User: The target is the Gag protein of Ceratopteris richardii, possibly just one domain of it: MANTDGMSQIMSDKMEKTNPHAWRLRMTNFLMGKGYWKYIEGENENAPQLPERNQTTNELRAYEEWNQGAQKVMYWLFVSIQDSMIRHIQDAETPKEAWNSMKLQLKNELHTLEKKGMSTSD
The starting design is a 75-residue minibinder: SEAEEEEEELEKRRDKLLDEAVKFQRIYRKRAIKDDEEGGDDDDEDELVKAFRKLWREVKKVVKKIRKARKKKKQ

Modelled complex:
């Protein structure tokens, strides 16, 4: 009847304030399964150099190939996060920058929730 | 001031674009789930990525203008 897939599972979890580990683990596994984790941690973390003038054909091709893959990663990150997180990735130039910004924001929000949700067992 | 008014107008534009981004998220999430169930075509996903590129480029343009307006305000 219903099919389960990697993106459906990730969208179900979203970057929830109360369970950021589930989203992070499933998105990591998703990107590894697609062969795109290298844009977060690996050889594609940074865009290839592309001079503003006198660009060679090889430099343009390398940048365009990198950018095509990076845009797919940005797309997958974008569709998997809560709307409240979009403003935290709007400045990112690379998928690694977006990933790190989301991790930092989730860490800050989890810390805030833990202080507010702390039990008064005392 | 004029710099504060420019920044406020740009922030309203950004917020409007982010609202469109949220609507876009909902549409593409439904398509992504459907594609996975039916063995989606790579060409269909590339079209979705292209649409995302257009939207996200506009967001980044406005964010860049906001940064510039904030620098003018401090001068």
């Amino acid at each position: 009847m219903a099919n389960t897939d990697g993106m459906s599972q990730i969208m179900s979890d979203k970057m929830e304030k109360t369970n950021p580990h589930a989203w992070r683990l499933r998105m990591t596994n998703f990107l590894m399964g697609k062969g795109y984790w290298k844009y977060i941690e690996g050889e594609n973390e940074n865009a290839p150099q592309l001079p503003e003038r006198n660009q060679t054909t090889n430099e343009l091709r390398a940048y365009e190939e990198w950018n095509q893959g990076a845009q797919k990663v940005m797309y997958w990150l974008f569709v998997s996060i809560q709307d409240s997180m979009i403003r935290h990735i709007q400045d990112a130039e690379t998928p690694k920058e977006a990933w790190n910004s989301m991790k930092l924001q989730l860490k800050n929000e989890l810390h805030t929730l833990e202080k507010k949700g702390m039990s008064t067992s005392d | 001031s004029e710099a504060e008014e420019e920044e406020e107008e740009l922030e309203k534009r950004r917020d409007k674009l982010l609202d469109e981004a949220v609507k876009f998220q909902r549409i593409y999430r439904k398509r992504a789930i459907k594609d996975d169930e039916e063995g989606g075509d790579d060409d269909d996903e590339d079209e979705l990525v292209k649409a995302f590129r257009k939207l996200w480029r506009e967001v980044k343009k406005v964010v860049k203008k906001i940064r510039k307006a904030r620098k003018k305000k401090k001068q």
How does it sit?

Model: Structures and outcomes here are all predictions, with no measured affinities behind them. Two binder helices lie against a mostly helical site. From the first, Gln25 and Arg29 hydrogen-bond to the target's backbone between Phe78 and Ile81. From the second, Phe52 and Trp56 cover a hydrophobic patch around the target's Phe78, while Asp46, Lys60 and Arg67 form salt bridges.

User: Does the binder substitution F52I reduce binding to the target?

Model: Yes, predicted binding falls sharply. Phe52 rests against the target's Met74, Tyr75 and Phe78, and with isoleucine no reliable complex emerges. A shorter, branched side chain probably cannot fill the ring's place.

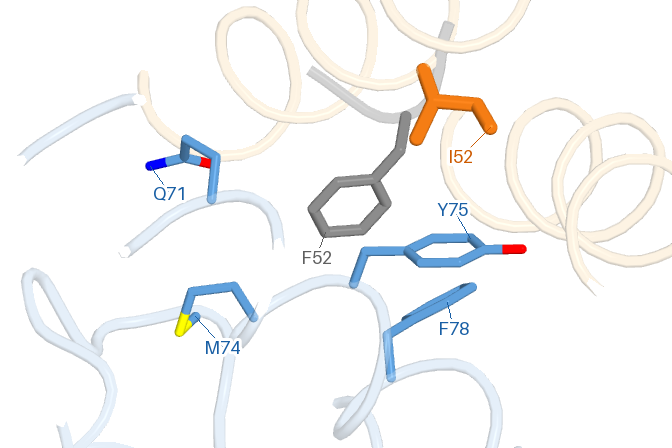
F52I beside the target's Met74, Tyr75 and Phe78, with the old side chain gray, the new one orange and target residues blue. Each close-up shows one of several predicted models, with close polar atoms joined by dashes; a bond that most other predictions lack is treated as absent in the text.

User: F52M would impair recognition of the target. True?

Model: True, recognition is predicted to suffer badly. Methionine is flexible and hydrophobic, yet this mutant also finds no dependable placement. That suggests the patch needs the broad aromatic face of the binder's Phe52.

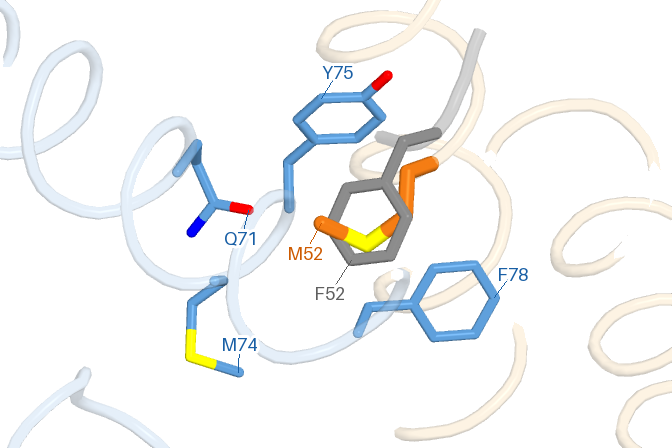
F52M beside the target's Met74, Tyr75 and Phe78.

User: Is the mutant with R14S, V22H, R29W and R67N a weaker or stronger partner?

Model: Much weaker, by prediction. Its position on the target becomes uncertain. It gives up Arg29's backbone hydrogen bonds, Val22's packing on the target's Asp83 and Arg67's salt bridge to the target's Asp91, but the blame cannot be divided.

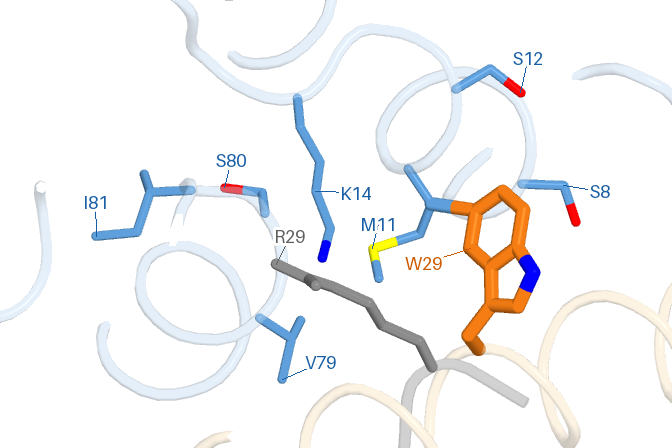
R29W near the target's Met11, Lys14, Val79 and Ile81.

User: Are V49R and F52M together harmful or helpful to the complex?

Model: Very harmful in the prediction. Both original residues touch the target's Tyr75, and no convincing arrangement remains. F52M does comparable damage alone, so this says little about arginine at 49.

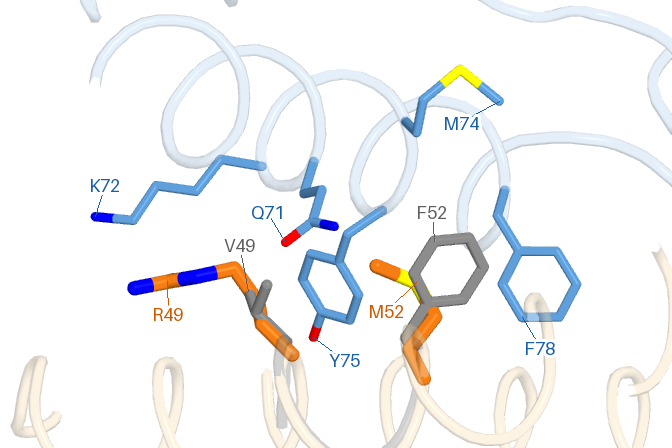
F52M and V49R laid onto the earlier design's pose, near the target's Lys72, Tyr75 and Phe78.

User: Would R14L with A21M strengthen the binder's grip?

Model: No, the expected grip is weaker. Leu14 removes a positive charge near the target's Arg87 but only grazes its Gln90. Met21 keeps alanine's contact with the target's Phe78 and adds Ile86, while the binder's Trp56 loses both. Methionine may be crowding out the tryptophan.

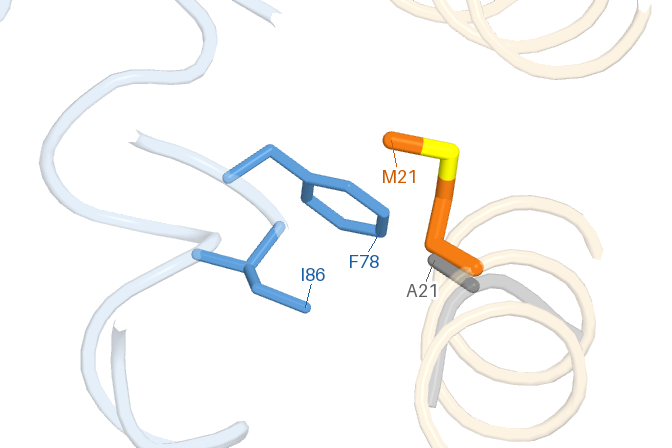
A21M beside the target's Phe78 and Ile86.

User: Does D36K reduce binding?

Model: No, predicted binding holds. Asp36 sits near the target's like-charged Asp5, and lysine lies against that residue without forming a salt bridge. Relieving the repulsion apparently matters little, and the substitution is not kept.

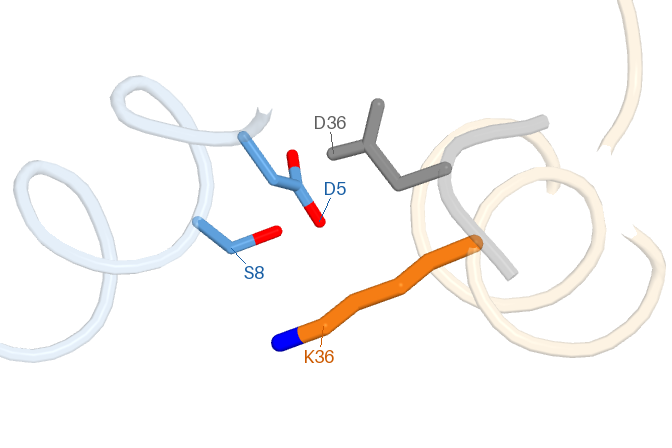
D36K near the target's Asp5 and Ser8, with the old binder laid onto the new pose.

User: L18Y, A21T, R53Y and V63A would impair recognition. True?

Model: True, predicted recognition declines. Tyr18 keeps leucine's contact with the target's Arg87 and adds Gln90, whereas Ala63 loses valine's hold on Gln90. Thr21 and Tyr53 retain their target partners, Phe78 and Gln71. These contacts do not clearly explain the decline.

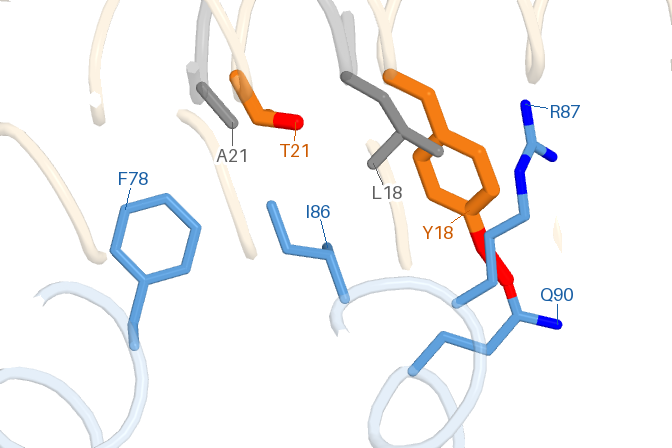
L18Y and A21T near the target's Phe78, Arg87 and Gln90.

User: Is the R53A, K64R mutant a weaker or stronger partner?

Model: Stronger, the predictions suggest, making it the best design so far. Ala53 still touches the target's Gln71, so arginine's length seems unnecessary there. Lys64 has no lasting contact, but Arg64 forms a salt bridge with the target's Glu93, and the binder's Ala32 now meets the target's Met11. The bridge plausibly helps, though neither substitution is isolated. Both carry forward.

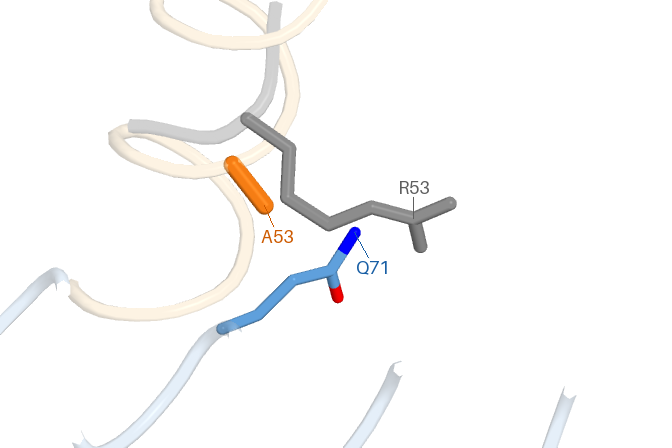
R53A beside the target's Gln71.

User: Are Q25L, I33L, L48A and F52P harmful or helpful?

Model: Severely harmful, as modelled. No trustworthy complex forms. Proline removes the Phe52 ring and probably distorts the second helix. Leu25 cannot make glutamine's hydrogen bonds, and Ala48 offers less surface to the target's Tyr75. Losing Phe52 could suffice alone.

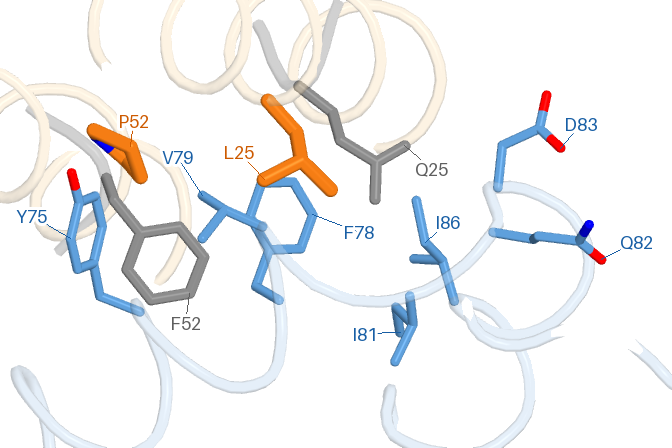
Q25L and F52P laid onto the earlier design's pose, near the target's Tyr75, Phe78 and Ile81.

User: Would Q25M, A32L, R64Y and R67K strengthen the grip?

Model: No, the predicted grip is far weaker. Met25 lies against the target's Tyr75, Phe78 and Val79 but lacks glutamine's backbone hydrogen bonds. Leu32 still meets the target's Met11. Tyr64 and Lys67 both lose salt bridges to the target's Glu93, and the binder's Asp46 loses its bridge too. Extra packing seemingly cannot replace so many polar links.

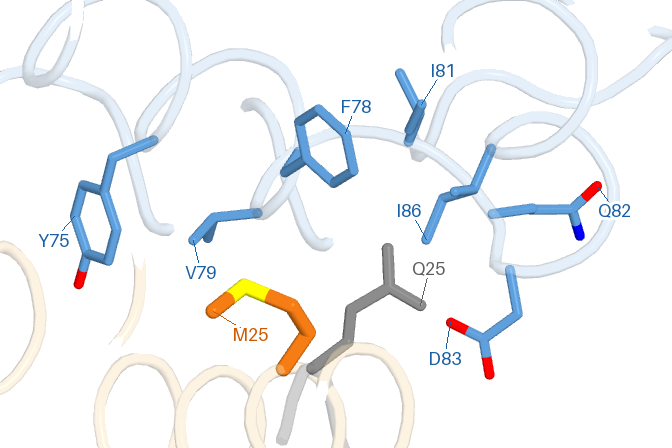
Q25M among the target's Tyr75, Phe78, Val79 and Ile81.

User: Do Q25K, R26K, D36E and L48N reduce binding?

Model: No, they increase predicted binding, and all four enter the best design so far. Lys25 keeps the hydrogen bond to the backbone of the target's Ile81 and adds a salt bridge to its Asp83, which Lys26 merely brushes. The longer Glu36 bonds to the backbone of the target's Met7 and Ser8. Asn48 adds a hydrogen bond to the target's Tyr75, and the binder's Arg29 gains a bridge to the target's Asp13. Credit belongs to the set.

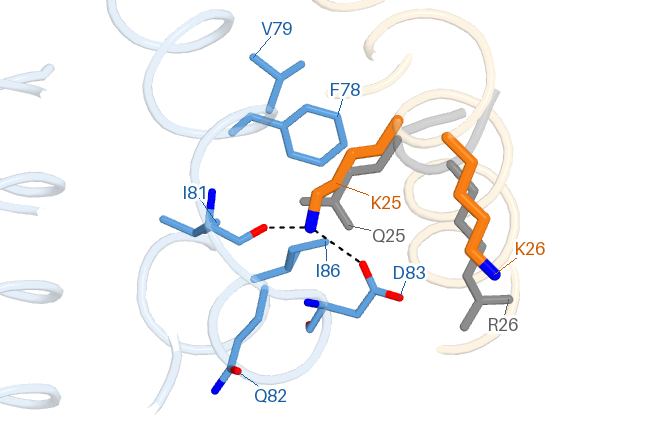
Q25K and R26K near the target's Phe78, Ile81 and Asp83.

User: A21N, K26F, D46E and V49T would impair recognition. True?

Model: True, a large loss is predicted. Glu46 loses aspartate's salt bridge to the target's Lys72 despite having the same charge, so geometry probably matters. Val49 touches the target's Gln71, Lys72 and Tyr75, while the more polar Thr49 keeps only Lys72. Asn21 stays against the target's Phe78, and Phe26 finds no steady partner.

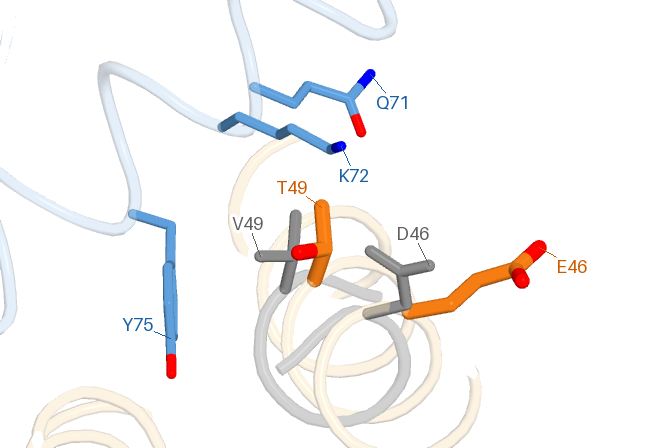
V49T and D46E near the target's Gln71, Lys72 and Tyr75.

User: Is the R29E, A32V mutant a weaker or stronger partner?

Model: Apparently neither, going by the prediction, so it is not kept. Glu29 gives up arginine's backbone hydrogen bonds and its bridge to the target's Asp13, but pairs with the target's Lys14. Val32 stays on the target's Met11, trading Met7 for Ser8. With both charges nearby on the target, one bridge may stand in for the other.

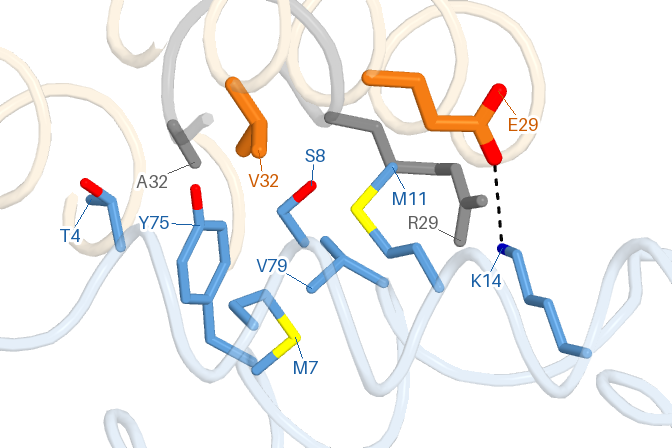
R29E and A32V near the target's Ser8, Met11 and Lys14.

User: Are R29P, E36K, E45A and V49A harmful or helpful?

Model: Very harmful, the predictions say. Positions 29, 36 and 45 all lose steady contact, including Glu45's hydrogen bond to the target's Trp76, and Ala49 touches only the target's Tyr75. Proline may also disrupt the first helix.

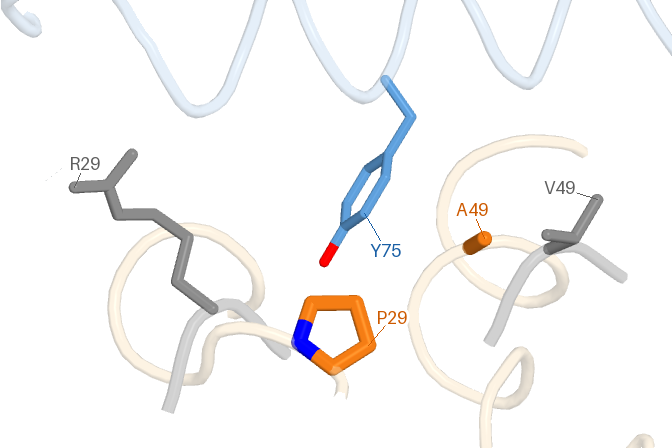
R29P and V49A with the target's Tyr75, the old binder laid onto the new pose.

User: Would Y28L strengthen the grip?

Model: Yes, it strengthens predicted binding and joins the best design so far. In the preceding design, Tyr28 only skims the target's Tyr75, whereas leucine nestles against Tyr75, Phe78 and Val79. The binder's Lys25 also settles against the target's Asp83. This lone substitution earns the credit, probably because a compact hydrophobic side chain fits better than the long ring.

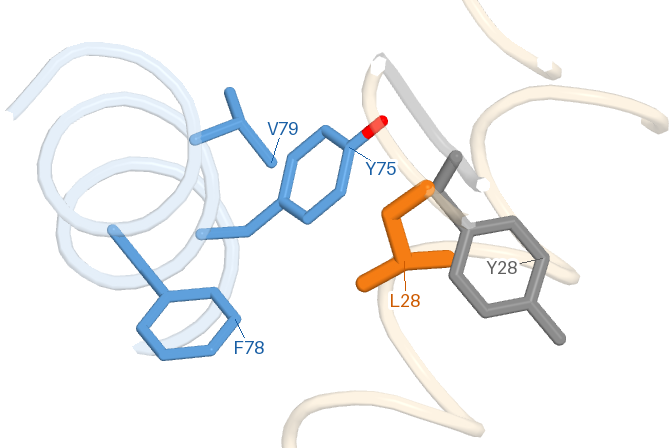
Y28L against the target's Tyr75, Phe78 and Val79.

User: Do R29E, E36A, E45D and K60R reduce binding?

Model: Yes, predicted binding drops. Glu29 again pairs with the target's Lys14, and Arg60 keeps the bridge to its Glu93. Ala36 loses the hydrogen bonds to the target's Asn3, Met7 and Ser8, and the shorter Asp45 loses the one to its Trp76. Since R29E is tolerated alongside A32V, those lost bonds are the likelier cause.

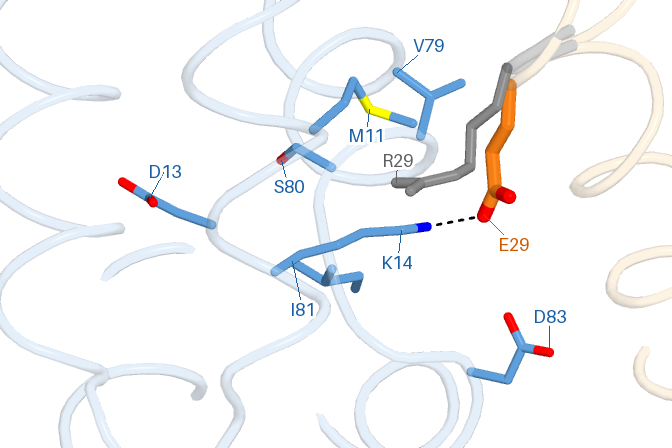
R29E near the target's Met11, Asp13, Lys14 and Asp83.

User: Which design is best overall, and what does this target want?

Model: The best carries Q25K, R26K, Y28L, D36E, L48N, R53A and K64R, and is predicted to bind far better than the start: SEAEEEEEELEKRRDKLLDEAVKFKKILRKRAIKDEEEGGDDDDEDENVKAFAKLWREVKKVVRKIRKARKKKKQ

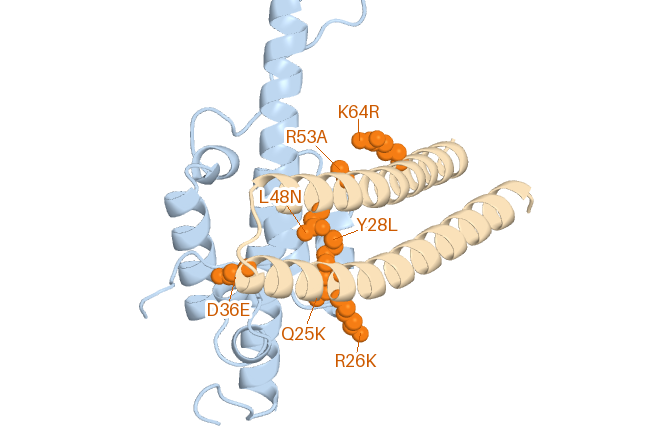
The whole final complex, with the target pale blue, the binder pale orange and side chains that differ from the start as orange spheres.

The predictions favor a snug hydrophobic center over the target's Tyr75 and Phe78. The clearest evidence is for the binder's aromatic Phe52 and compact Leu28, accompanied by Val49, Trp56 and a small Ala21.

Around it they favor polar side chains with the right reach, although this evidence comes mostly from combined substitutions. Lys25 pairs with the target's Asp83, Glu36 with its backbone at Met7 and Ser8, Glu45 with its Trp76, and Asp46 with its Lys72. Lys60, Arg64 and Arg67 meet the target's acidic Asp91 and Glu93, while binder position 29 appears to accept either charge.

They disfavor replacing Phe52, and mutants fare poorly when they put proline in the helices, enlarge Ala21, make position 25 purely hydrophobic or shorten Glu36 and Glu45.